Designing an antibody Fv against the KCTD9 KHA domain

The target is the KHA domain of mouse BTB/POZ domain-containing protein KCTD9.

Target sequence: RVTLFLNGSPSNGKVVAVYGTLSDLLSVASSKLGIKATSVYNGKGGLIDDIALIRDDDVLFVCEGEPFIDPQTDARPPGG

Starting Fv, with each chain numbered sequentially: VH: QVQLQESGPGLVKPSETLSLTCTVSGFSASDAIVHWVRQAPGKGLEWLGVILGERFVRYNTPFTSRLTISVDTSKNQFSLKLSSVTAADTAVYYCARQERSYLLHWGQGTLVTVSS VL: EIVLTQSPDFQSVTPKEKVTITCRASQSVGEVLHWYQQKPDQSPKLLIKHASELVSGIPSRFSGSGSGTDFTLTINSLEAEDAATYYCQQVRSWPWTFGQGTKLEIK

All structures and outcomes here are computed, so a variant's standing reflects its predicted interface and not a measured affinity.

Variant 1. The substitutions are heavy Q98R and S101A, both in CDR-H3. Heavy Gln98 grazes target Ile69, and heavy Ser101 rests against target Glu66. The variant scores about level with the start, which remains the running best. Heavy Arg98 only brushes target Asn7, Glu66 and Ile69, while heavy Ile33 and Leu52 lose their packing against that isoleucine. Heavy Ala101 keeps the serine's contact, which suggests that it needs no hydroxyl.

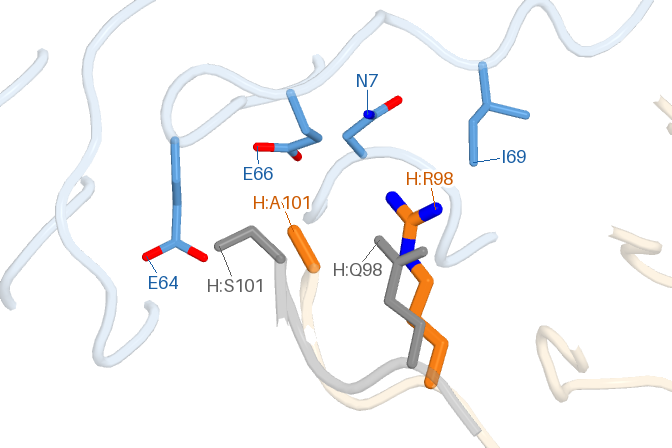
Heavy Q98R and S101A near target Asn7, Glu64, Glu66 and Ile69, with old side chains gray, new ones orange and target residues blue. Dashes in these pictures mark polar contacts in a single prediction; the discussion ignores those that don't recur across predictions.

Variant 2. Heavy L52N in CDR-H2 is paired with heavy Q98R. Heavy Leu52 lies against target Gly8, Ile69 and Pro71, and heavy Gln98 grazes target Ile69. The pair scores above the start and becomes the running best. Heavy Asn52 hydrogen-bonds to the backbone of target Gly8 and Asp70 and to target Gln72, while still packing against target Ile69. Heavy Ser30 gains a backbone hydrogen bond to target Gln72, and heavy Arg98 makes only glancing contacts. The small amide probably helps by satisfying loop backbone groups that leucine can only cover, though it is not tested alone.

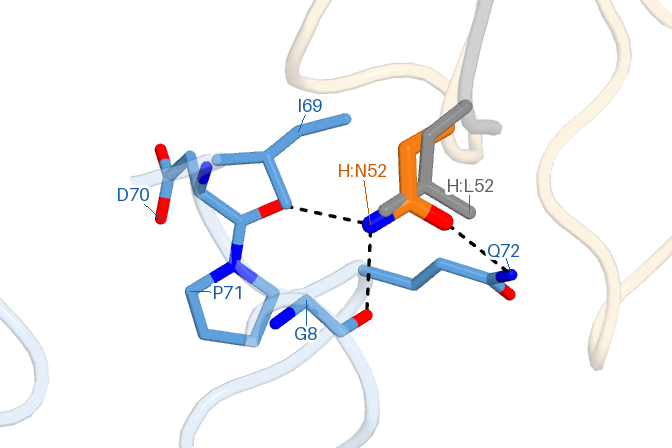
Heavy L52N among target Gly8, Ile69, Asp70, Pro71 and Gln72.

Variant 3. Heavy A32S in CDR-H1 comes with heavy R55L in CDR-H2. The backbone of heavy Ala32 hydrogen-bonds to target Gln72, and heavy Arg55 lies along target Gln72 and Thr73. This variant scores far below the running best. No reliable pose emerges, so its contacts are unknown. Leucine may suit this polar stretch poorly, or the added hydroxyl may disturb CDR-H1.

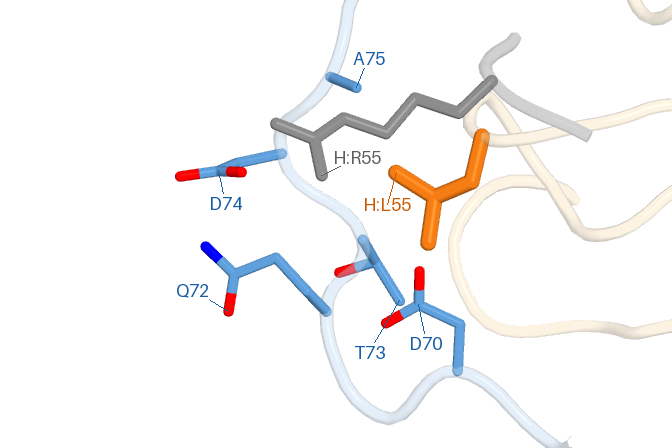
Heavy R55L near target Asp70, Gln72, Thr73 and Asp74, with the old binder overlaid on the new pose.

Variant 4. The substitutions are heavy R100L in CDR-H3 and light W94M in CDR-L3. Heavy Arg100 packs against target Ile35 and forms a salt bridge with target Glu64, while light Trp94 covers target Pro67. Scoring far below the running best, the variant is set aside. Its placement on the target is uncertain. Leucine cannot form the salt bridge and methionine offers the proline no aromatic face, so either loss could matter.

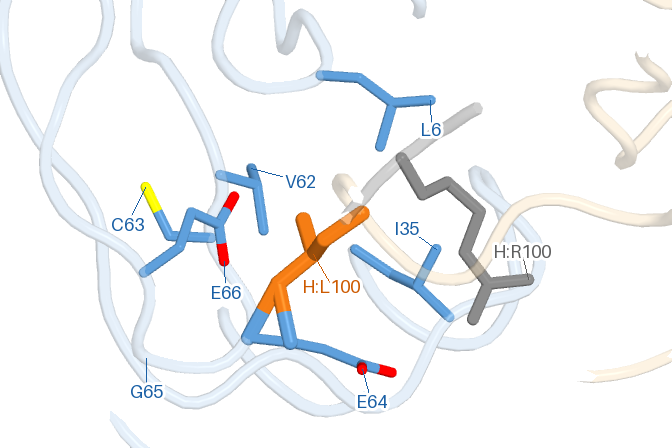
Heavy R100L with target Leu6, Ile35, Glu64 and Glu66.

Variant 5. Light E53Q in CDR-L2 joins light V91K in CDR-L3. Light Glu53 forms a salt bridge with target Lys36, and light Val91 skims target Glu66 and Pro67. Together they score far below the running best. The complex cannot be modelled with confidence. Possible causes are the loss of the charge pair and the difficulty of fitting a long, charged lysine into a valine's space.

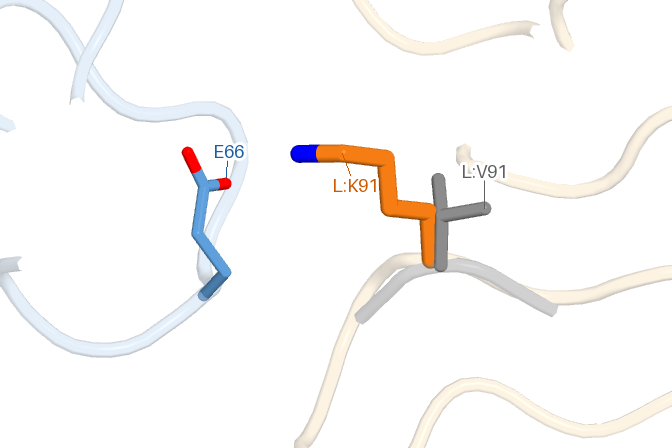
Light V91K beside target Glu66, with the old binder superposed on the new pose.

Variant 6. Heavy D31A in CDR-H1 accompanies heavy R55D. Heavy Asp31 just reaches target Gln72, and heavy Arg55 rests on target Gln72 and Thr73. The result scores far below the running best, with no dependable pose. Aspartate lacks arginine's reach and might be repelled by target Asp70 and Asp74, although the alanine could also contribute.

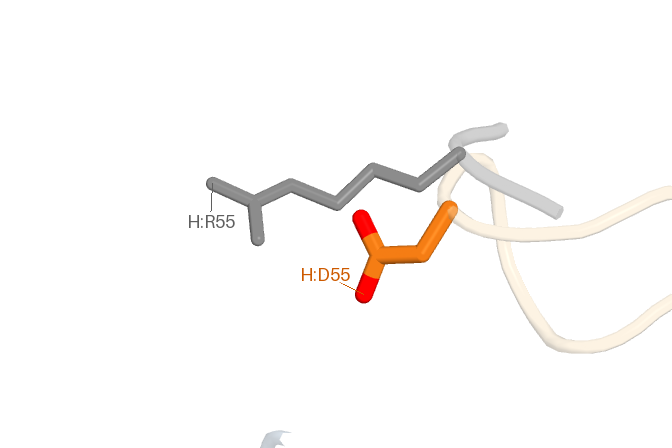
Heavy R55D, with the old binder overlaid on the new pose and no target residue near enough to draw.

Variant 7. Heavy S101A is combined with light G30S in CDR-L1 and light W96F in CDR-L3. Heavy Ser101 sits against target Glu66, light Gly30 has no lasting target contact, and light Trp96 grazes target Pro67. The combination scores above the running best, and all three substitutions are carried forward. Light Phe96 now packs against target Pro67 and heavy Ala101 against target Glu64, while light Ser30 stays out of steady contact. Heavy Arg98 gains a hydrogen bond to the backbone of target Asn7. At target Glu64, light His50 trades a hydrogen bond for packing and heavy Arg100 loses its salt bridge; heavy Ser30 also loses its bond to target Gln72. The smaller aromatic ring may seat the proline better, but the gain belongs to the set.

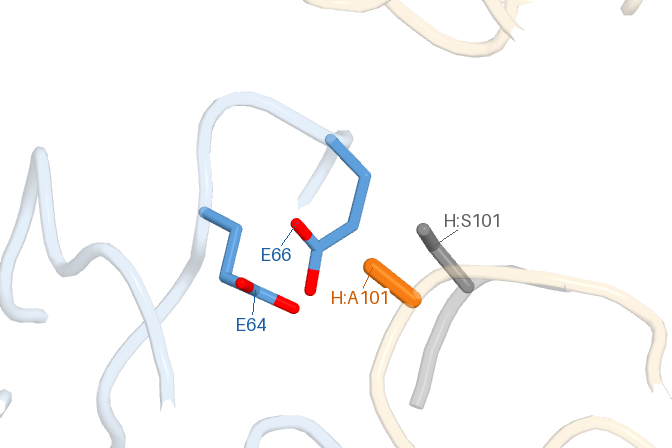
Heavy S101A with target Glu64 and Glu66.

Variant 8. Heavy N52L and light F96W restore two starting residues. Heavy Asn52 bonds to the backbone of target Gly8 and Asp70 and touches target Ile69, while light Phe96 covers target Pro67. The variant scores far below the running best. Heavy Leu52 packs only against target Gly8, and light Trp96 hardly meets the proline. Heavy Ile33, Arg55 and Phe56 lose their packing with target Ile69, Gln72 and Asp70, respectively. Heavy Arg55 instead meets target Thr73 and Asp74, and heavy Glu54 forms a salt bridge with target Arg76. These contacts farther along the chain apparently cannot replace the central hydrogen bonds and packing.

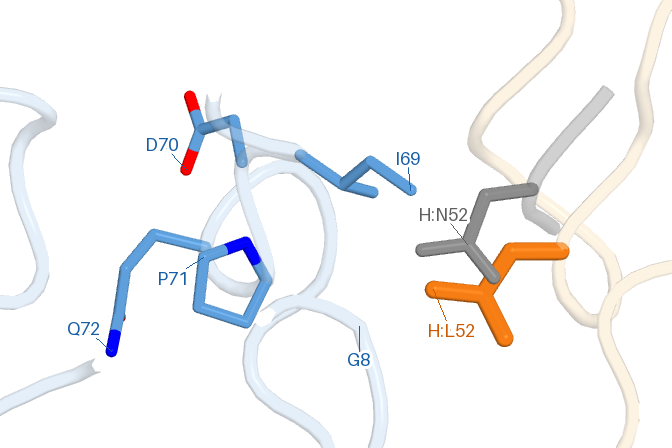
Heavy N52L among target Gly8, Ile69, Asp70, Pro71 and Gln72.

Variant 9. The substitutions are heavy N52Q and R98Q. Both old residues hydrogen-bond to the target backbone, the asparagine at Gly8 and Asp70 and the arginine at Asn7. This pair scores far below the running best and gives no trustworthy pose. At heavy position 52, glutamine keeps the amide, but its extra methylene may misplace it. At heavy position 98, it may fall short of the target backbone.

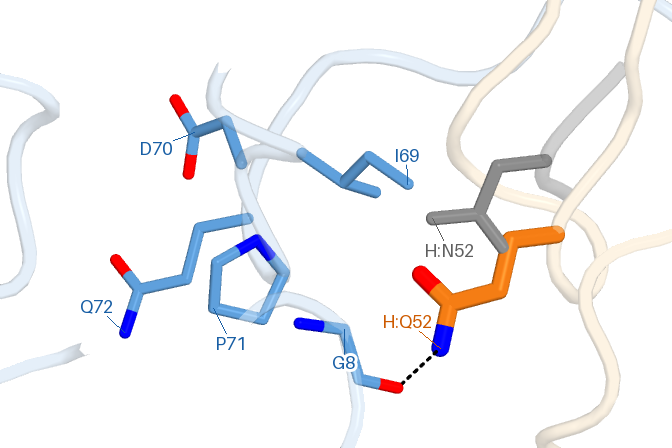
Heavy N52Q beside target Gly8 and Ile69 through Gln72.

Variant 10. Heavy E54L in CDR-H2 is paired with light H50R in CDR-L2. Heavy Glu54 brushes target Gln72, and light His50 leans on target Glu64. The variant scores far below the running best, and its contacts cannot be assigned reliably. Arginine could in principle pair with the glutamate, but it may be too long here or be repelled by target Lys36. The leucine's effect cannot be separated out.

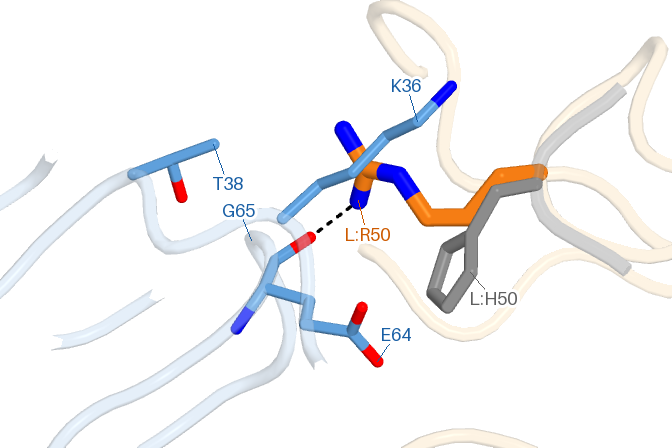
Light H50R with target Lys36, Thr38, Glu64 and Gly65.

Variant 11. Heavy N52L and R98Q return both positions to their starting residues, replacing the side chains that bond to the backbone of target Asn7, Gly8 and Asp70. The double reversion scores far below the running best. No convincing complex is predicted, which suggests that the substitutions of variant 7 cannot sustain the interface without those of variant 2.

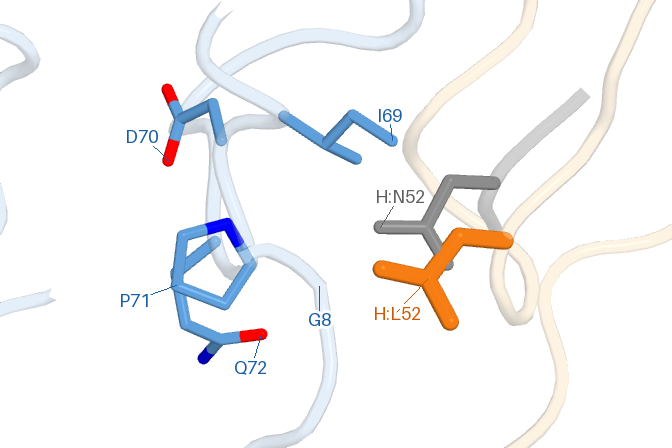
Heavy N52L near target Gly8, Ile69 and Asp70.

Variant 12. Heavy N52Y comes with heavy R98S. Heavy Asn52 links target Gly8 and Asp70, and heavy Arg98 reaches the backbone of target Asn7. These substitutions score far below the running best and leave the pose unresolved. Tyrosine is plausibly too bulky where the two target loops meet, and serine too short to replace arginine.

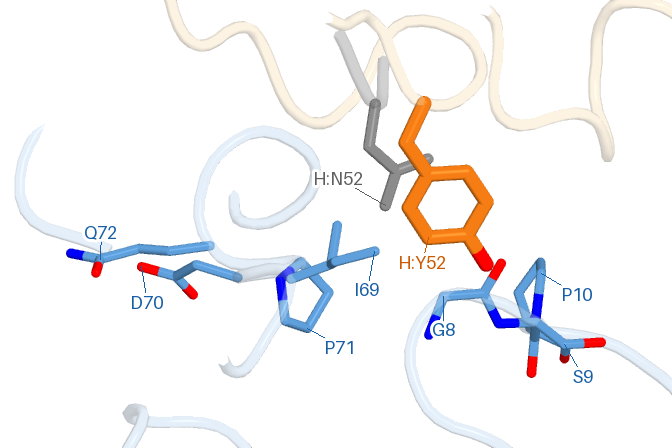
Heavy N52Y with target Gly8 through Pro10 and Ile69 through Gln72.

Variant 13. The substitutions are heavy N52I and R100K. Heavy Asn52 bonds to target Gly8 and Asp70, while heavy Arg100 rests against target Ile35. The variant scores far below the running best, without a credible pose. Isoleucine's side chain cannot hydrogen-bond, which is a likely cost. Lysine keeps the positive charge but lacks the flat guanidinium group, so it may share the responsibility.

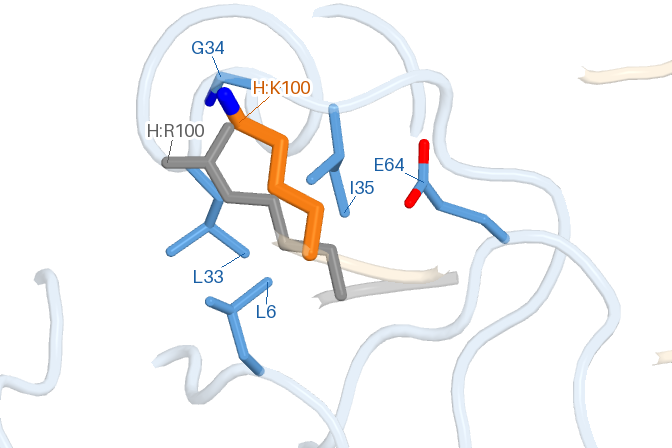
Heavy R100K among target Leu6, Leu33, Gly34, Ile35 and Glu64.

Variant 14. Heavy R55Q and R98N exchange two arginines for neutral amides. Heavy Arg55 packs against target Gln72 and bonds to it through its own backbone, and heavy Arg98 bonds to target Asn7. The exchange scores far below the running best. The Fv cannot be placed with any certainty. Shorter reach and less positive charge near an acidic target segment are both possible reasons.

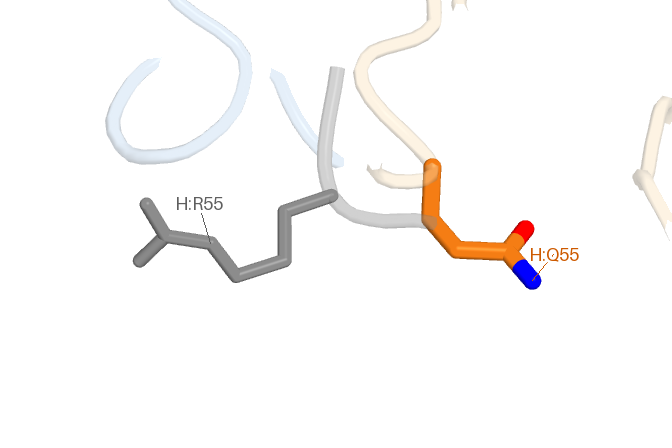
Heavy R55Q, with the old binder superposed on the new pose and no target residue within drawing distance.

Variant 15. Heavy V57I and R58K alter neighbouring CDR-H2 residues, neither of which touches the target consistently. The variant scores above the running best and replaces it. Heavy Ile57 and Lys58 also make no steady target contact, but heavy Arg98 gains packing against target Ile69. An indirect adjustment of the loops is possible; the contacts at the substituted positions do not explain the gain.

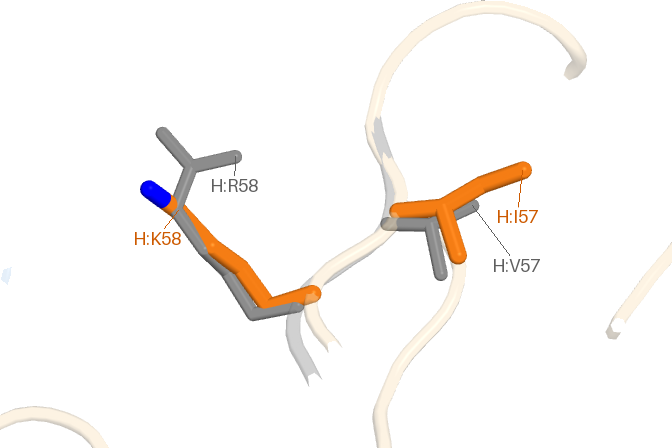
Heavy V57I and R58K, with no target residue close enough to draw.

Variant 15 is the overall best and scores far above the start, with a moderately confident predicted interface. It carries heavy L52N, V57I, R58K, Q98R and S101A, together with light G30S and W96F.

Final Fv: VH: QVQLQESGPGLVKPSETLSLTCTVSGFSASDAIVHWVRQAPGKGLEWLGVINGERFIKYNTPFTSRLTISVDTSKNQFSLKLSSVTAADTAVYYCARRERAYLLHWGQGTLVTVSS VL: EIVLTQSPDFQSVTPKEKVTITCRASQSVSEVLHWYQQKPDQSPKLLIKHASELVSGIPSRFSGSGSGTDFTLTINSLEAEDAATYYCQQVRSWPFTFGQGTKLEIK

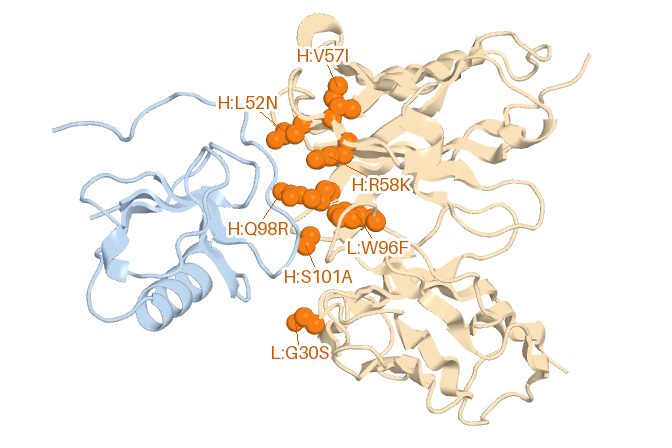
The whole final complex, with the target pale blue, the binder pale orange and side chains that differ from the start as orange spheres.

The predictions favor a binder that hydrogen-bonds to the target's loop backbone. Asparagine at heavy position 52 bridges target Gly8 and Asp70, and a long arginine at heavy position 98 reaches target Asn7. Beside them, heavy Arg55 supplies polar contacts to target Gln72.

They also favor nonpolar and aromatic cover for target Pro67 and Ile69. Light Trp94 meets both, light Phe96 meets the proline, and heavy Ile33 and Phe56 meet the isoleucine. Around this patch, heavy Arg100 lies against target Leu6 and Ile35, and acidic light Glu53 pairs with target Lys36. Light His50, light Val32 and the small heavy Ala101 line target Glu64, Gly65 and Glu66, with light Arg92 bonding to the glycine's backbone.

The predictions disfavor variants that put a hydrophobic or longer side chain at heavy position 52, replace the arginines at heavy positions 55, 98 or 100, or introduce long basic residues at light positions 50 or 91. Each of these changes is tried alongside another substitution, so the cautions are inferences, best supported at heavy positions 52, 55 and 98, where several replacements agree.